The target is a DNA polymerase ligase N-terminal domain-containing protein from Dactylosporangium.

Target sequence: MDDQGRATFVLHEHAKPRHHFDLRLEEDGVLRSWAVPRGLPDDPRHNRLAVAVPDHDLEHLTYTDADKSIADIGWWQEVDRNDKRIVFTLHGRGAPRTYALIRTDSDWLLHLMKA

Starting binder, a 74-residue minibinder and the first reference: MKFEDLSEEDQEIVRKVEKNMRVVIEVSREDNREQIEEFVDDYFEVEVGDSTSPEVIEAKQEAVRLIDELLKSQ

Predicted starting complex, target first:
């Protein structure tokens, strides 16, 4: 939780073993996590793969080292949710953006919602 | 090469990318061929861990071709 009781998020960037990103959303006392090899989409027409990975402890939110950095950090809010998708707004370092994580068969797609 | 000639691992990648692309088409209402190449590349990176050997490059090219054919057929 941030200092206003809001759920936090972080987008971690990893240099190794191969350049990739992890999106982490605080929920229920843990960091729900997806590997997003290419990071967050910039265009509603350009969806990105998201692979669900194990939850992480909250201390991981700000963890960094020589090969891991914080690409974005802030708070998030749920807009809509059902069995197949989570729509949420990220309030990071820039302007807020709304995304959908959409379940496919085995994985998820990360979609940038139109403004 | 035909889908049936692929290894089980490569067949699974083809199926995952096909499913991803059908959702992309539904959500975005546009065909995006670059998305096929990106998803194939991503799965080979994540699941195989080798994106540069001649065999992997050929396997990725075949997967992209097969997925494009599958999406054109119903």
């Amino acid at each position: 939780m941030d200092d206003q009781g809001r759920a936090t998020f972080v987008l971690h960037e990893h240099a190794k073993p191969r350049h990739h990103f992890d999106l982490r959303l605080e929920e229920d006392g843990v960091l729900r996590s997806w590997a997003v090899p290419r990071g967050l989409p910039d265009d509603p027409r350009h969806n990105r793969l998201a692979v669900a990975v194990p939850d992480h402890d909250l201390e991981h939110l700000t963890y960094t080292d020589a090969d891991k950095s914080i690409a974005d950090i802030g708070w998030w809010q749920e807009v809509d949710r059902n069995d197949k998708r989570i729509v949420f707004t990220l309030h990071g370092r820039g302007a807020p953006r709304t995304y959908a994580l959409i379940r496919t068969d085995s994985d998820w797609l990360l979609h940038l919602m139109k403004a | 090469m035909k889908f049936e000639d692929l290894s089980e691992e490569d067949q699974e990648i083809v199926r995952k990318v096909e499913k991803n692309m059908r959702v992309v088409i539904e959500v975005s209402r546009e065909d995006n061929r670059e998305q096929i190449e990106e998803f194939v590349d991503d799965y080979f990176e994540v699941e195989v861990g080798d994106s540069t050997s001649p065999e992997v490059i050929e396997a990725k090219q075949e997967a992209v071709r097969l997925i494009d054919e599958l999406l054109k057929s119903q």

Every structure and binding effect described here is computed by structure-based prediction; none has been measured.

Problem: D42 sits on the binder's helix 2. What happens with D42P?

Solution: The calculation strongly disfavors D42P, and the reference stays. D42 lies against the target's P37 and R38 and forms a salt bridge with R38. With P42, the prediction no longer settles on a reliable placement, so there are no new contacts to read. The likely reason is that proline disrupts helices, and it also lacks the negative charge that pairs with R38.

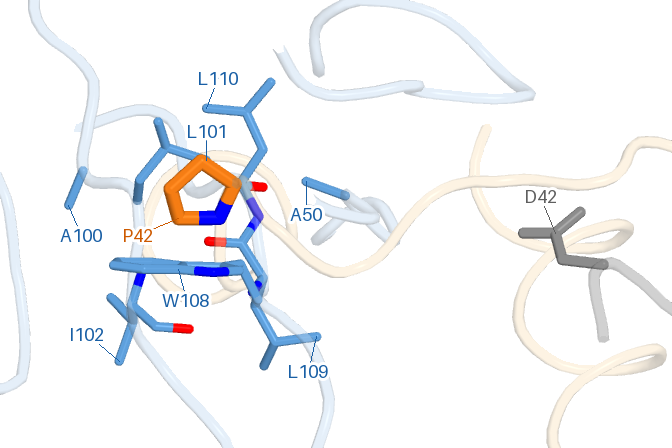
Close-up of D42P laid onto the earlier design's pose, with the old side chain in gray, the new one in orange and target residues, including L101, I102 and L109, in blue. These views use one predicted model apiece and draw its polar contacts as dashes; the text follows the consensus of the predictions, so the two can differ.

Problem: V23, on helix 1, faces the target's T104 and L109. How does the smaller side chain of V23A do there?

Solution: The modelled interaction gets weaker, so V23 stays. Valine rests against both target residues, while A23 only grazes them. Nearby, the binder's V24 picks up L109, but E30 loses its contact with R45. Alanine probably offers too little nonpolar surface here to make up the difference.

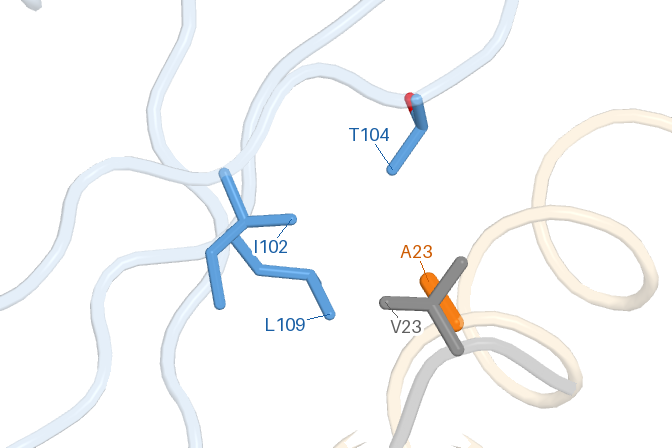
Close-up of V23A with target residues I102, T104 and L109.

Problem: S28, also on helix 1, reaches a polar stretch of target loop. What does S28N do?

Solution: S28N is favored by the calculation and joins the reference. Its listed bonds don't change: serine and asparagine both hydrogen-bond to the backbone of P44 and to N47. Elsewhere, D42 gains contact with L49, while V27 loses I102 and E30 loses R45. Asparagine's longer amide side chain may suit this polar spot better, but the contacts don't really explain the gain.

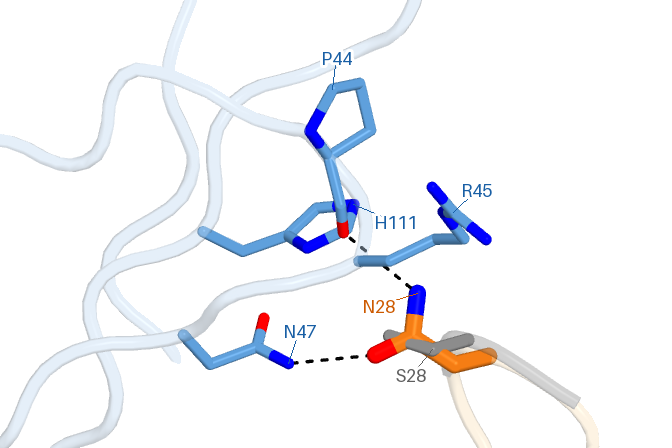
Close-up of S28N with target residues P44, R45, N47 and H111.

Problem: Two mutations arrive together, N28D on helix 1 and F39V on helix 2. What does the pair do?

Solution: The modelled interaction gets much weaker, and the reference keeps N28 and F39. Before the change, N28 hydrogen-bonds to the P44 backbone and to N47, while F39 covers the target's L49 and L109. Neither new side chain is placed reliably. D28 brings a negative charge and V39 is smaller and not aromatic, but this variant can't say which matters more.

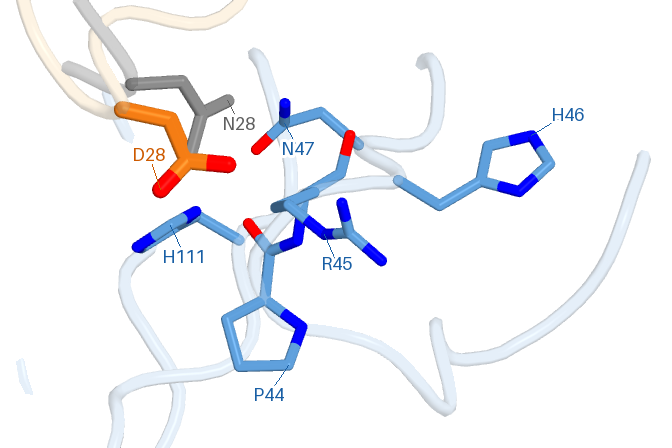
Close-up of N28D laid onto the earlier design's pose, with target residues P44, R45, H46, N47 and H111.

Problem: Q35, on helix 2, meets the target's H46 and N47. Does its amide need its full length, or will Q35N do?

Solution: The calculation sees practically no difference, and Q35 stays in the reference. N35 keeps the hydrogen bonds to N47 and its backbone but loses the broader contact with H46 and N47. Around it, N20 gains T104 and D42 loses L49, while a backbone hydrogen bond to R18 passes from the binder's E45 to G49. Keeping the same amide group may explain why so little changes.

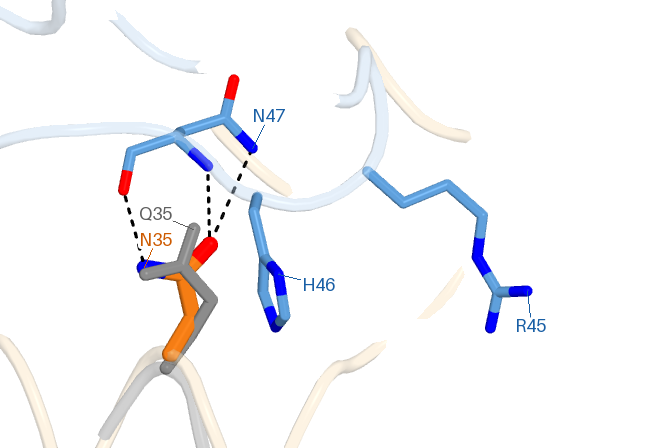
Close-up of Q35N with target residues R45, H46 and N47.

Problem: What if position 28 carries a large aromatic ring, as in N28Y?

Solution: N28Y is strongly disfavored by the calculation and is not kept. Both of N28's hydrogen bonds, to the P44 backbone and to N47, disappear. Y28 instead lies against I102 and H111, and V27 loses H111. E30 regains R45. The new aromatic contact apparently doesn't make up for the lost polar ones.

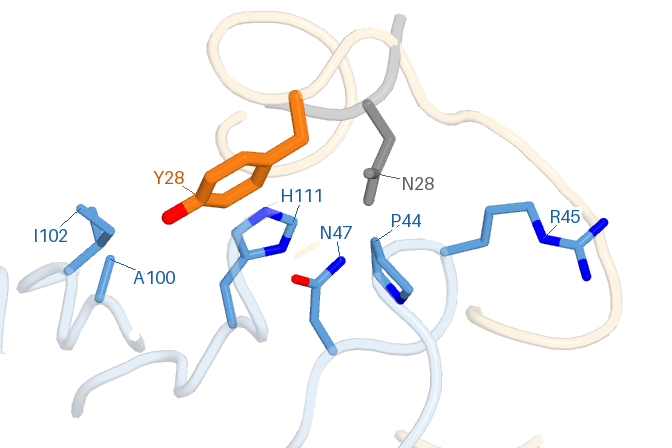
Close-up of N28Y with target residues including P44, N47, I102 and H111.

Problem: E34, on helix 2, sits at the edge of the interface. What does E34S change?

Solution: The modelled interaction gets weaker, and E34 remains. Glutamate makes only a slight contact with the target's H46, and S34 makes no lasting contact at all. D42 also loses L49, and E45 loses its backbone hydrogen bond to R18. Serine is shorter and uncharged, which may account for the missing touch, though so small a contact hardly explains the whole drop.

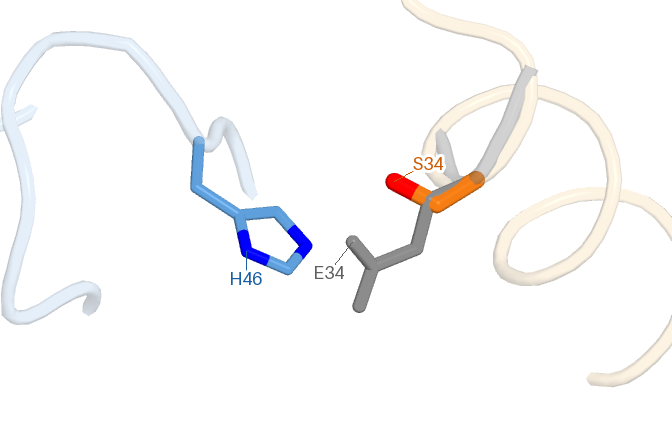
Close-up of E34S with target residue H46.

Problem: F39Y adds a single hydroxyl to the phenylalanine on helix 2. How does the interface take it?

Solution: Badly, by the calculation: the modelled interaction gets much weaker, and F39 stays. Phenylalanine sits against L49 and L109, both leucines on target strands. Y39 has no dependable predicted position. The ring is still there, so the added polar group, poorly suited to greasy surroundings, is the likely problem.

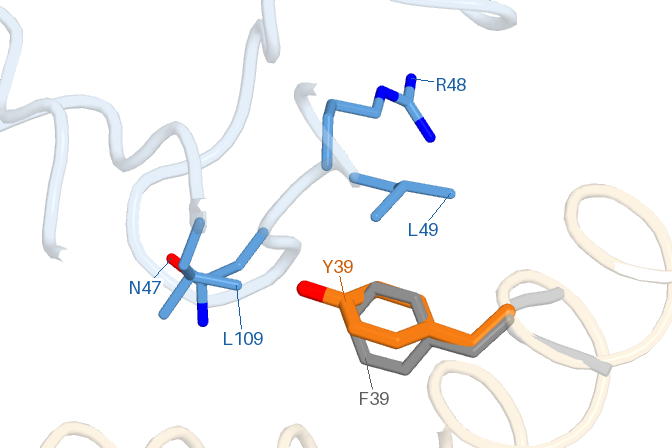
Close-up of F39Y with target residues N47, R48, L49 and L109.

Problem: V23F puts a ring on helix 1, while E34K reverses a charge on helix 2. What do they do together?

Solution: The calculation strongly disfavors the pair, and neither mutation is carried forward. V23 had contacted T104 and L109, and E34 had lightly touched H46. Neither replacement is placed with confidence. The larger F23 and the positive K34 are both plausible culprits, and the variant doesn't separate them.

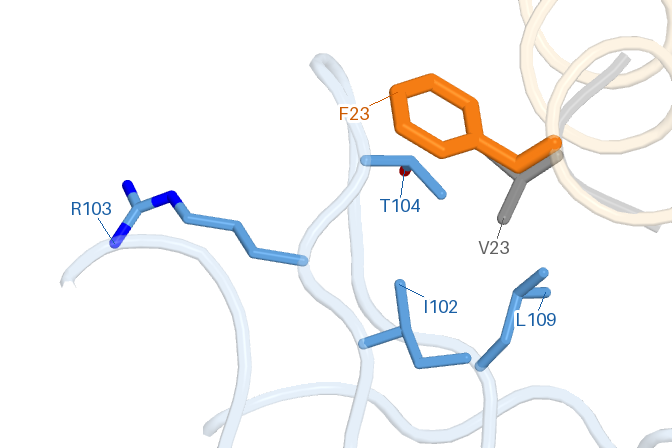
Close-up of V23F with target residues I102, R103, T104 and L109.

Problem: Position 23 comes up again, alone this time. What does V23Y do?

Solution: The modelled interaction gets much weaker, so V23 stays. Y23 keeps T104 but loses L109. The effects spread: N28 loses its hydrogen bond to the P44 backbone, Q35 its contact with N47, and D42 its contact with L49. Tyrosine is probably too bulky to fit here without disturbing its neighbors.

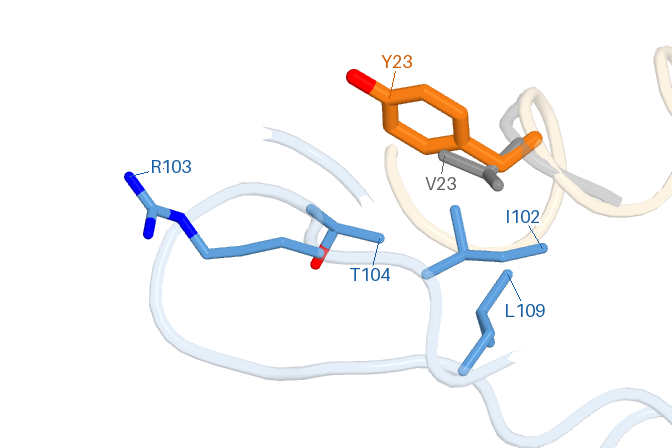
Close-up of V23Y with target residues I102, R103, T104 and L109.

Problem: V46, near the end of helix 2, only brushes the target's R18. What does the larger V46L do?

Solution: V46L is favored by the calculation and joins S28N in the reference. L46 now lightly touches L49 and V51 instead of R18, while K19 loses a salt bridge with D105. Leucine's extra nonpolar surface may suit these two nonpolar residues, though the contacts are too light to fully explain the gain.

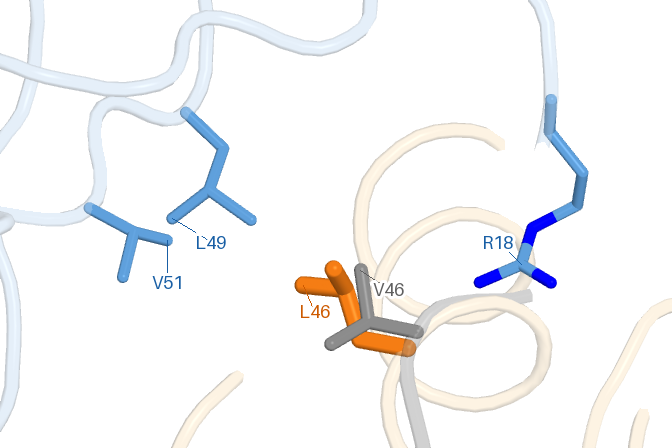
Close-up of V46L with target residues R18, L49 and V51.

Problem: Two mutations on helix 1 come together, K19S and V23A. How does the pair fare?

Solution: The modelled interaction gets stronger, and both enter the reference. K19 had lain against D105. S19 still does, and its side chain also hydrogen-bonds to D105's backbone. A23 gives up T104 but keeps L109, and F39 gains R48. V23A alone had weakened the starting design, but that background lacked S28N and V46L. K19S hasn't been tried alone, so the credit belongs to the pair.

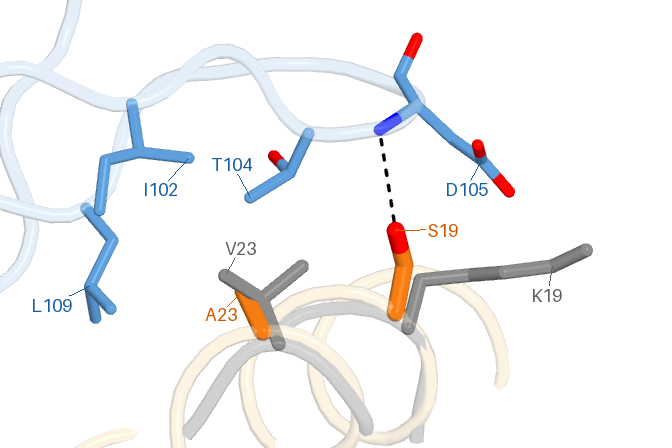
Close-up of K19S and V23A with target residues I102, T104, D105 and L109.

Problem: F39L keeps position 39 nonpolar but removes its ring. Is that enough?

Solution: Not by the calculation, which strongly disfavors F39L; F39 stays. Phenylalanine reaches R48, L49 and L109, whereas L39 holds only L49. A23 also loses L109, Q35 loses H46 and D42 loses L49. Leucine probably can't cover the area that the flat, wide ring does.

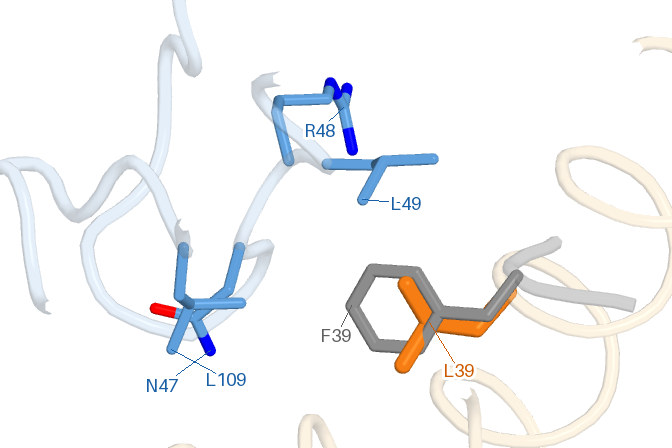
Close-up of F39L with target residues N47, R48, L49 and L109.

Problem: N32D, in the loop between the helices, is paired with Q35N on helix 2. What is their joint effect?

Solution: The modelled interaction gets weaker, and neither is kept. D32 touches R45 as lightly as N32 did. N35 keeps only the hydrogen bond to N47's backbone, losing the one to N47's side chain and the contact with H46. N28 trades its bond to N47 for one to R45's backbone, and A23 loses L109. The shorter N35 may be to blame, but this pair can't prove it.

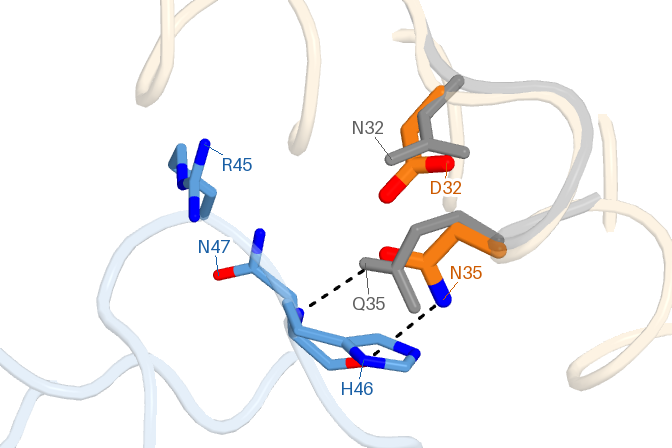
Close-up of Q35N and N32D with target residues R45, H46 and N47.

Problem: Y43, on helix 2, touches L49 and hydrogen-bonds to D107. Could a positive charge serve instead, as in Y43K?

Solution: The calculation strongly disfavors Y43K, and Y43 stays. K43 does form a salt bridge with D107, but the contact with L49 is gone, and A23 loses L109. One charge pair apparently can't replace a side chain that offers both an aromatic ring and a hydroxyl.

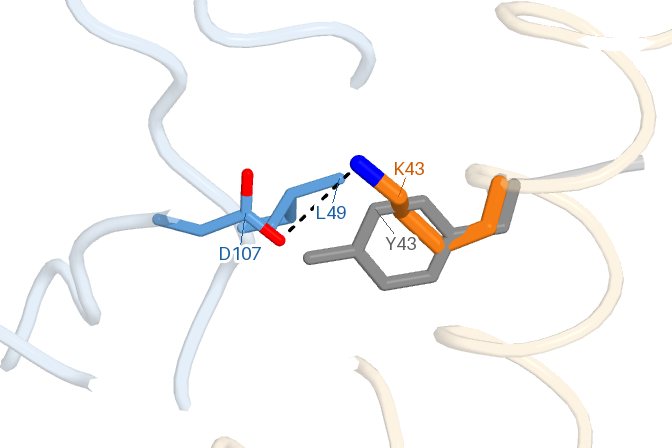
Close-up of Y43K with target residues L49 and D107.

Problem: Q35N returns, now alone on the current reference. What does it do in this setting?

Solution: The modelled interaction gets weaker, and Q35 stays. N35 only skims R45, H46 and N47, without the hydrogen bonds that Q35 makes to N47 and its backbone, and A23 loses L109. The shorter side chain probably falls short here. Q35N made no real difference before V46L, K19S and V23A were in place, so its effect depends on the background.

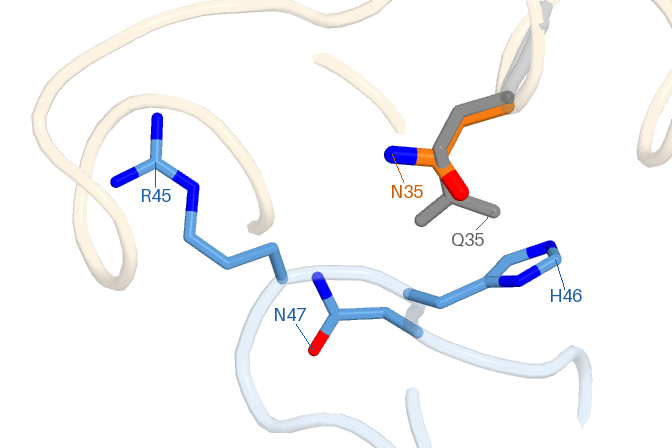
Close-up of Q35N with target residues R45, H46 and N47.

The overall best design carries K19S, V23A, S28N and V46L, and its modelled interaction is far stronger than the starting design's: MKFEDLSEEDQEIVRKVESNMRAVIEVNREDNREQIEEFVDDYFELEVGDSTSPEVIEAKQEAVRLIDELLKSQ

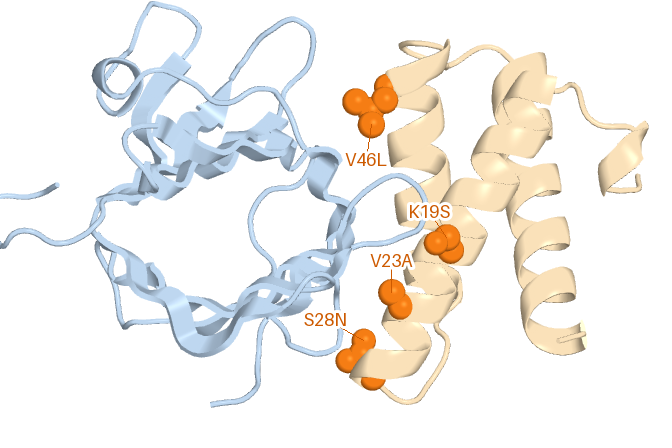
The whole final complex, with the target in pale blue, the binder in pale orange and the side chains that differ from the start as orange spheres.

What does this target want from a binder? The predictions favor a nonpolar aromatic at position 39, against R48, L49 and L109: tyrosine and leucine both do much worse there, and valine fails alongside N28D. They favor tyrosine at 43, which combines contact with L49 and a hydrogen bond to D107.

Position 28 suits a compact, uncharged polar side chain that bonds to the P44 backbone and N47. Asparagine beats serine, tyrosine does badly, and aspartate fails in a pair. At 35, glutamine is the safer amide, since asparagine ranges from neutral to worse.

Position 23 calls for a small nonpolar residue. Tyrosine is strongly disfavored, and phenylalanine fails alongside E34K. Alanine is worse than valine in the starting design but part of a gain with K19S, so the choice depends on context. Serine at 19 is promising but unproven alone.

Leucine is preferred to valine at 46, and glutamate to serine at 34. At 42, the predictions favor keeping aspartate, which pairs with R38, and avoiding proline within the helix.